Interviewer: The target is a type II toxin-antitoxin system RelE/ParE family toxin from Gordonibacter urolithinfaciens.

Target sequence: MPKVIISEEFVEATAEVYSERVFNDLYRLVEMLEALPELGSTELPYAIKKRFGKDCRKIVIAPFDILYRYDKVEDTVYVAALIHQRRVH

Starting nanobody, numbered sequentially along the chain: QVQLVESGGALVQPGGSLRLSCAASGFTSRPTGVRWYRQAPGKEREWVAGMFVRYGATSYEDSVKGRFTISRDDARNTVYLQMNSLKPEDTAVYYCNVYAGRNYWGQGTQVTVSS

Predicted complex (target, then binder):
């Protein structure tokens, strides 16, 4: 099982989560990354890959994006950020 | 059935210390995440500290960094908030929040910092 490292930025950002359902899904997802570290999409904007690395992955739990990366060599998941989406109408 | 009971709130002088406890009972699974919130009179509830229990990751609201410490005792199934160098602006009702399959809240404990 990979080692999981969670950033302080991610922990702090969870304070913006007021929905019980979304909050529960976030905790469940972080636990799932231990089993499925490559679950997230690699289809990310260049700006995100530049900031967080080309190995950055995204999982969506609306209205949030969870950014993380998986280092296969070190078998380590780095949970980097929780970012609030904006709806496009 | 699941219960969260906060305790340790008191009246204390500025510069003093308190340790808040949040005792959990009736849980069928180990808590994954724990958080402390506070609400002062006439203000919105604000996040104070959080922890992902399994991973040991913590974070604190800026005004309490270096003064407050969140921790957990697995054997006692209890979460703590150690509060040092207390200031009048720390006066609030403090709430424990625990995730263990579901999101649970305690009823709060009053902390009053006054000279």
């Amino acid at each position: 099982m990979p080692k999981v490292i969670i950033s302080e930025e991610f922990v702090e950002a969870t304070a913006e989560v007021y929905s019980e359902r979304v909050f529960n899904d976030l905790y469940r997802l972080v636990e799932m990354l231990e089993a499925l570290p490559e679950l997230g999409s690699t289809e990310l904007p260049y700006a995100i890959k530049k900031r967080f690395g080309k190995d950055c992955r995204k999982i969506v739990i609306a209205p949030f994006d969870i950014l993380y990366r998986y280092d296969k060599v070190e078998d380590t998941v780095y949970v980097a950020a929780l970012i609030h989406q904006r709806r496009v109408h | 059935q699941v219960q969260l009971v906060e305790s340790g709130g008191a009246l204390v002088q500025p510069g003093g210390s308190l340790r808040l406890s949040c005792a959990a009972s009736g849980f069928t699974s180990r808590p994954t995440g724990v958080r402390w919130y506070r609400q002062a009179p006439g203000k919105e509830r604000e996040w104070v500290a959080g922890m992902f229990v399994r991973y040991g990751a913590t974070s604190y609201e800026d005004s309490v960094k270096g003064r407050f410490t969140i921790s957990r005792d697995d054997a006692r199934n209890t979460v703590y908030l150690q509060m040092n160098s207390l200031k009048p602006e720390d006066t609030a009702v403090y709430y424990c929040n625990v995730y263990a399959g579901r999101n649970y809240w305690g009823q709060g404990t009053q902390v009053t910092v006054s000279s």

Designer: All the structures and binding outcomes here are computed predictions, not measurements.

Interviewer: The first design changes the nanobody's CDR2 with S59D. What happens?

Designer: It is predicted to destabilize the complex severely. S59 hydrogen bonds to the backbone of target E8 and lies against E8, V11 and E12. With aspartate, no reliable binding pose emerges, plausibly because a negative charge is unwelcome between those glutamates. The starting design remains our template, the best so far.

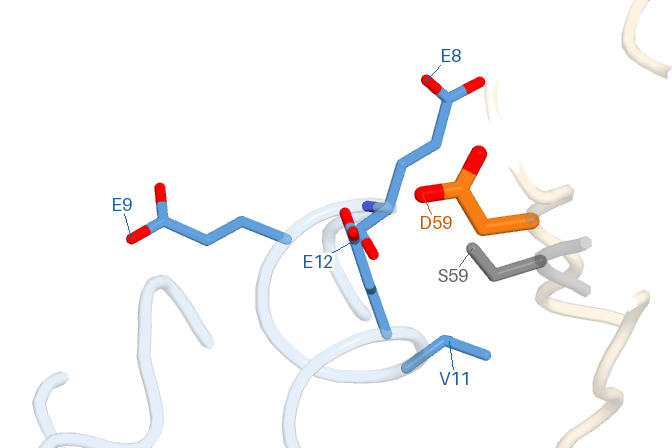
S59D beside target E8, E9, V11 and E12, with the old side chain gray, the new one orange and the target's residues blue. The close-ups each come from a single predicted structure, whose polar contacts are dashed; some don't hold up in repeat predictions, and the text doesn't count them.

Interviewer: What about Y55F, also in CDR2?

Designer: That is a predicted loss. Y55 rests on target V4, I6, V30 and E34, and hydrogen bonds to E34. Phenylalanine keeps the packing and adds E31, but lacks the hydroxyl for that bond, which probably explains the cost. Tyrosine stays.

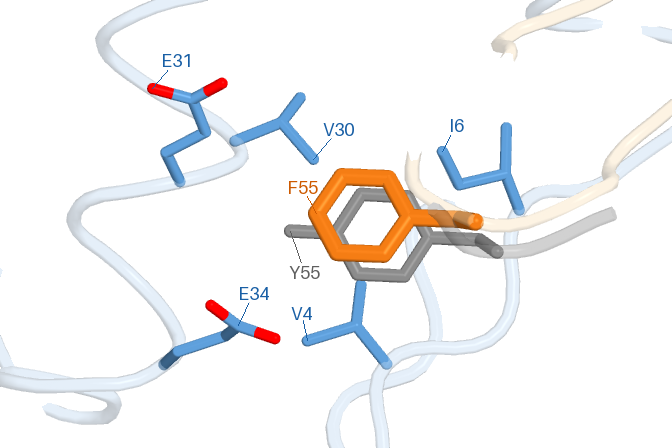
Y55F with target V4, I6, V30, E31 and E34.

Interviewer: And its neighbor, with R54L?

Designer: This is predicted to destabilize the complex. R54 forms a salt bridge with target E34, while leucine settles against Y27, V30 and E31 instead. A greasy side chain may suit this partly acidic surface poorly, though contacts also shift elsewhere, blurring the cause. We keep arginine.

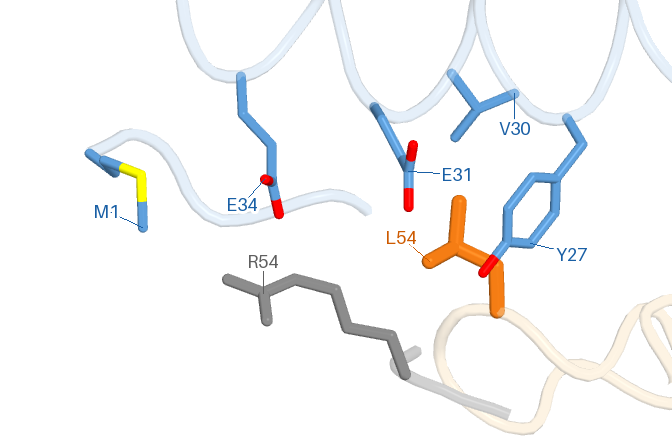
R54L with target Y27, V30, E31 and E34.

Interviewer: How does R102K in CDR3 fare?

Designer: Predicted stability is about the same. Arginine makes a salt bridge with target E20, whereas lysine finds no lasting partner. That bridge seems to contribute little, as is common for exposed charge pairs. The template is unchanged.

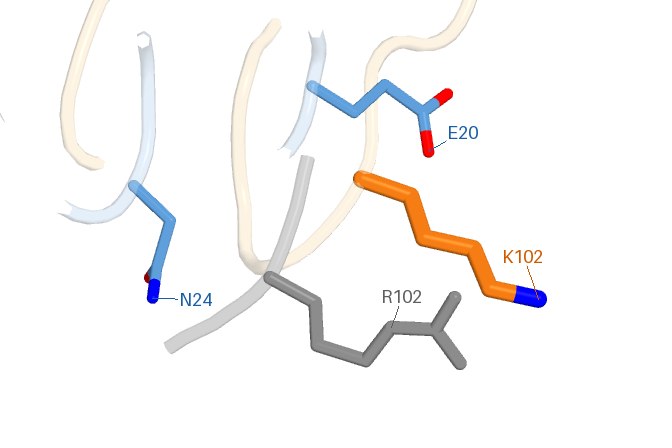
R102K near target E20 and N24.

Interviewer: What does R35I do in CDR1?

Designer: It brings a large predicted loss. R35 hydrogen bonds to the backbone of target T14 and leans on F23. With isoleucine, the nanobody has no dependable modeled pose. A short, nonpolar side chain presumably cannot replace arginine's reach and hydrogen bonding, so R35 stays.

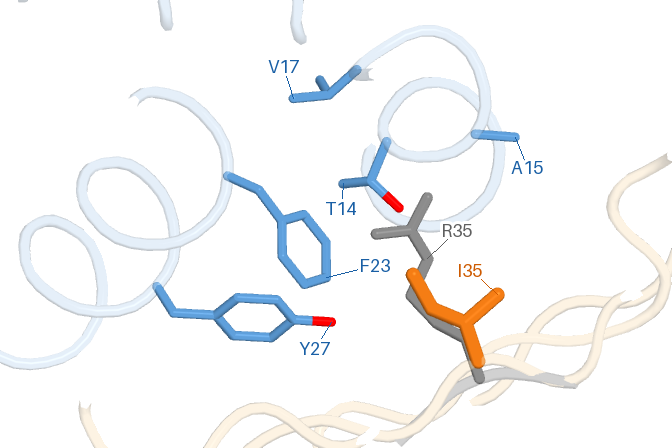
R35I, laid onto the earlier design's pose, with target T14, A15, V17, F23 and Y27.

Interviewer: Staying in CDR1, what about G33F?

Designer: It is predicted to stabilize the complex. Glycine only grazes target Y27, but phenylalanine packs against T14 and F23, apparently filling space between the target's helices. Meanwhile the nanobody's R54 gains a salt bridge with E31, and its Y99 shifts from Y27 toward E20. This becomes the template.

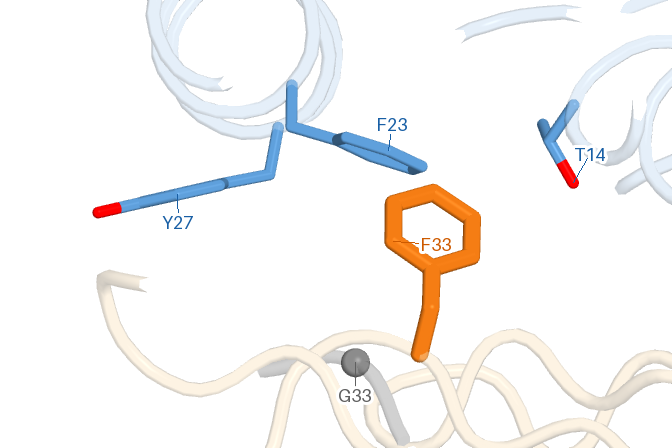
G33F with target T14, F23 and Y27.

Interviewer: Next comes Y99V, in CDR3.

Designer: The result is a predicted gain. Tyrosine packs on target E20 and F23, and hydrogen bonds to N24 and the E20 backbone. Valine touches only F23, but the nanobody's R35 and Y37 gain hydrogen bonds to the backbones of V17 and A15. Perhaps a nonpolar side chain here lets the surrounding interface settle better. V99 joins F33 in the template.

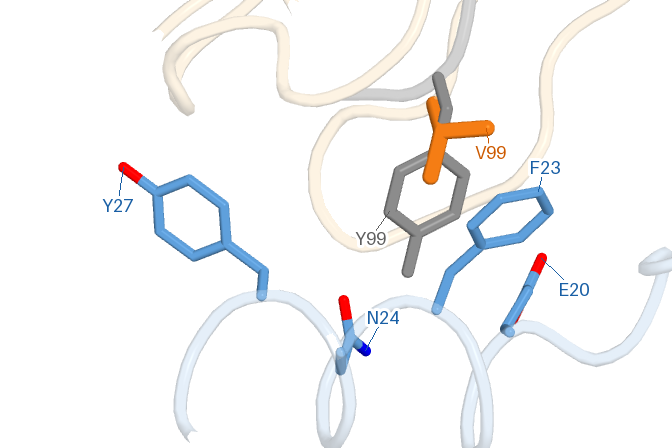
Y99V with target E20, F23, N24 and Y27.

Interviewer: What happens with V99A?

Designer: Alanine gives a predicted loss. It still touches target F23, so the contacts alone don't explain the result, but a lone methyl group probably covers that ring less well than valine does. We keep V99.

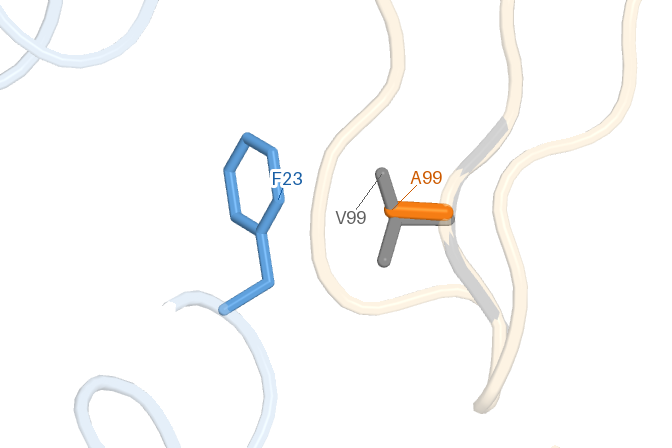
V99A with target F23.

Interviewer: Back in CDR2, how about M51Y?

Designer: No real change is predicted. Methionine and tyrosine both merely brush target V11, suggesting that this position has little part in the interface. The template keeps methionine.

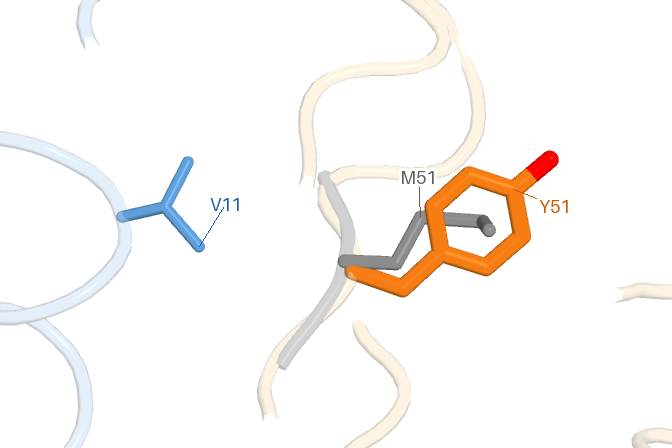
M51Y near target V11.

Interviewer: What does F33G do to the current template?

Designer: It is predicted to destabilize the complex greatly. Phenylalanine packs on target F23, which glycine hardly reaches, so the change likely leaves a gap. The nanobody's R102 gains a salt bridge with E20, but that does not compensate. F33 stays.

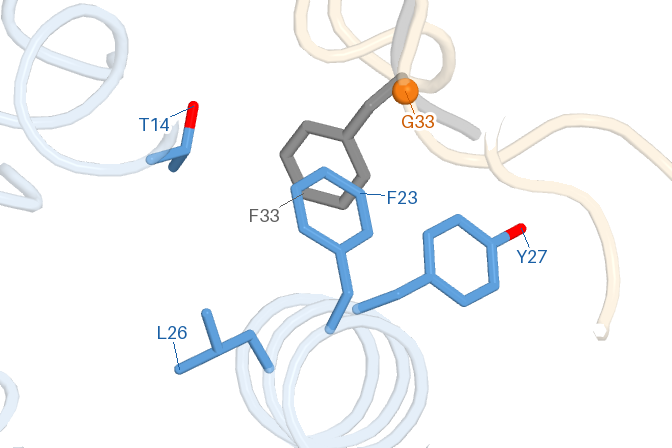
F33G with target T14, F23, L26 and Y27.

Interviewer: And T58S in CDR2?

Designer: That is neutral in the prediction. Both side chains only skim target E8 and V11, so threonine's extra methyl seems unimportant. The template stands.

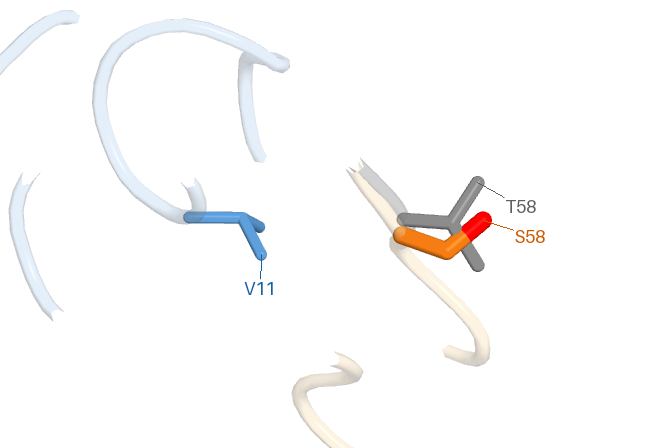
T58S near target V11.

Interviewer: How does F33Y compare?

Designer: There is a large predicted loss. Tyrosine packs on target F23 just as phenylalanine does, and the nanobody's Y55 loses its packing against E34. That hardly accounts for so big a drop. The added hydroxyl may not fit, or may be buried without a partner. We retain phenylalanine.

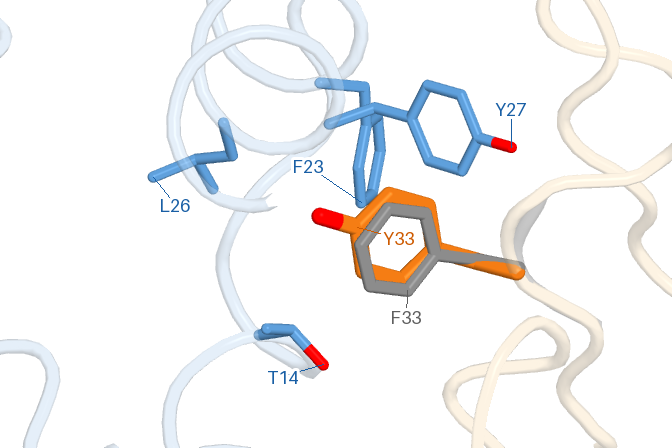
F33Y with target T14, F23, L26 and Y27.

Interviewer: R54E reverses a charge. What is the outcome?

Designer: Predicted stability barely moves. In this template, arginine packs on target Y27 and E31 and forms salt bridges with E31 and E34. Glutamate gives those up and sits near the like charge of E34, but hydrogen bonds to Y27, while the nanobody's R102 pairs with E20. Positive charge therefore seems dispensable here. Given leucine's result on the earlier template, polarity may matter more. R54 stays.

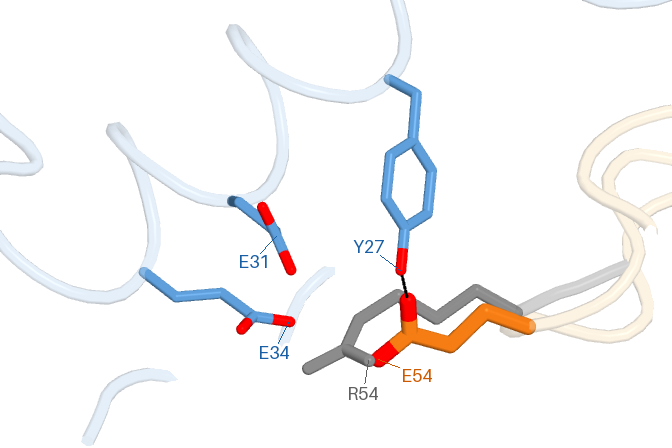
R54E with target Y27, E31 and E34.

Interviewer: What about V99F?

Designer: It makes little predicted difference. Phenylalanine keeps valine's contact with target F23 and extends to E20 and N24, to no evident benefit. Since the ring is tolerated, tyrosine's earlier disadvantage may lie in its hydroxyl rather than its size. Valine remains.

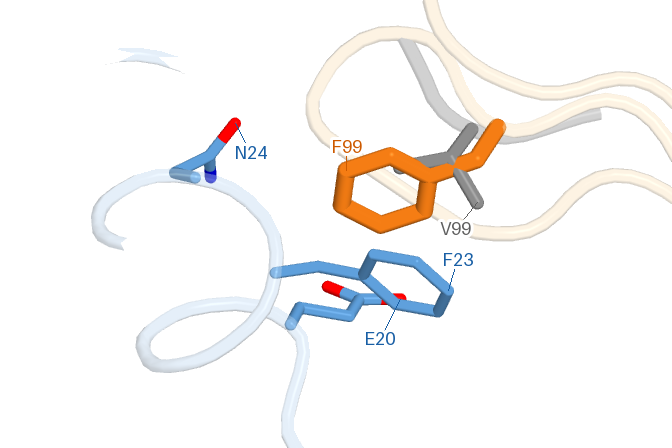
V99F with target E20, F23 and N24.

Interviewer: Further along CDR3, what does N103W do?

Designer: Tryptophan is predicted to stabilize the complex. Asparagine hydrogen bonds to the backbone of target Y18 and touches E20. Tryptophan trades that bond for packing across Y18, E20 and F23, keeping its own backbone's hydrogen bond to E20. The nanobody's R35 and Y37 lose their bonds to the target backbone, while F33 regains T14. The broader aromatic contact apparently outweighs the lost bonds, and W103 enters the template.

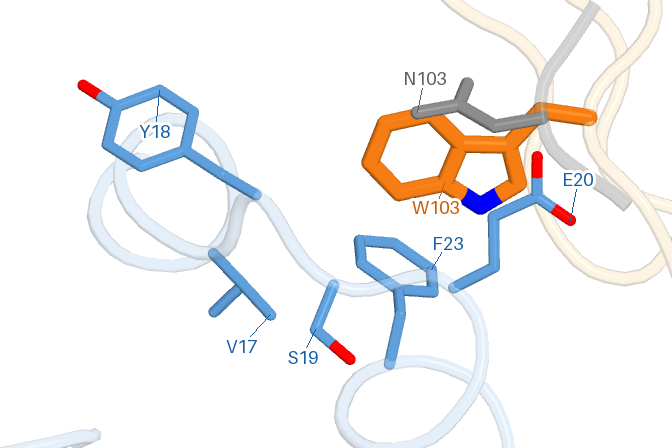
N103W with target V17, Y18, S19, E20 and F23.

Interviewer: How does F33D fare on that template?

Designer: It shows a predicted loss. Aspartate touches target F23 and Y27 and hydrogen bonds to Y27, but gives up phenylalanine's packing on T14. A small charged group is probably a poor substitute for a nonpolar ring in this space. We keep F33.

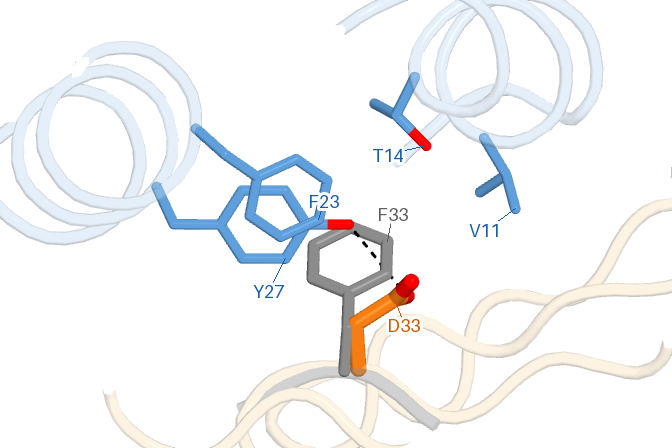
F33D with target V11, T14, F23 and Y27.

Interviewer: And F52Y in CDR2?

Designer: That change yields a predicted gain. Phenylalanine packs on target I6, F10, Y27 and V30. Tyrosine still covers I6, F10 and V30, now touches E31, and hydrogen bonds to both E31 and the Y27 backbone. The hydroxyl likely helps because it finds partners while the ring keeps its hydrophobic seat. Y52 is carried forward.

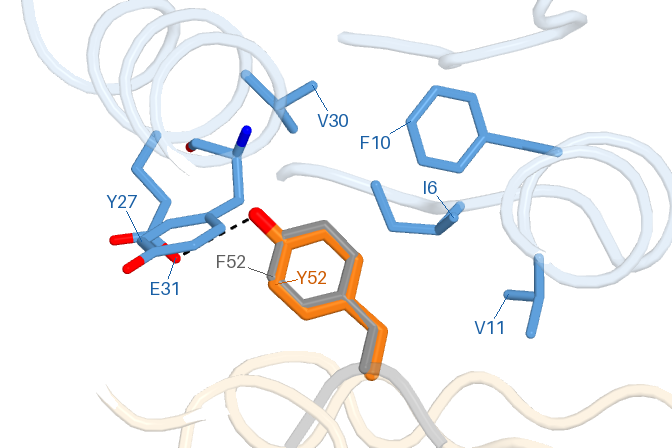
F52Y with target I6, F10, V11, Y27, V30 and E31.

Interviewer: Which design is best overall?

Designer: That last one, combining G33F, F52Y, Y99V and N103W. It is a large predicted gain over the start, and its interface is modeled with confidence.

Its sequence is: QVQLVESGGALVQPGGSLRLSCAASGFTSRPTFVRWYRQAPGKEREWVAGMYVRYGATSYEDSVKGRFTISRDDARNTVYLQMNSLKPEDTAVYYCNVVAGRWYWGQGTQVTVSS

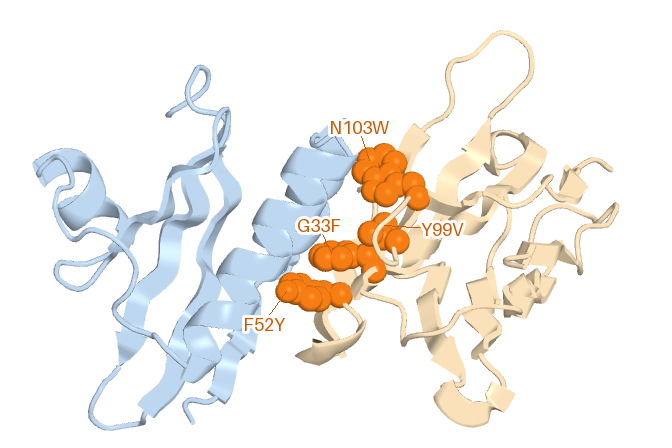
The whole final complex, with the target pale blue, the nanobody pale orange and the side chains that differ from the start as orange spheres.

Interviewer: So what does this target want from a binder?

Designer: The predictions favor nonpolar cover around target F23. On the nanobody, that means phenylalanine at 33, valine or phenylalanine at 99, and tryptophan at 103, which also reaches the loop at Y18. At 52 and 55 they favor tyrosines, whose rings cover the hydrophobic patch around target I6 and their hydroxyls bond to E31 and E34. They also favor keeping R35 beside F23 and a small, neutral serine at 59, although each faced only one substitute.

Positions 51, 58 and 102 tolerate the changes tried, and 54 accepts either charge, so salt bridges appear secondary to packing. The changes to avoid are aspartate at 59, isoleucine at 35, leucine at 54, phenylalanine at 55, alanine or tyrosine at 99, and glycine, aspartate or tyrosine at 33. On this surface, the predictions favor an aromatic hydroxyl at the acidic rim of the I6 patch, and plain nonpolar side chains at 33 and 99 against F23.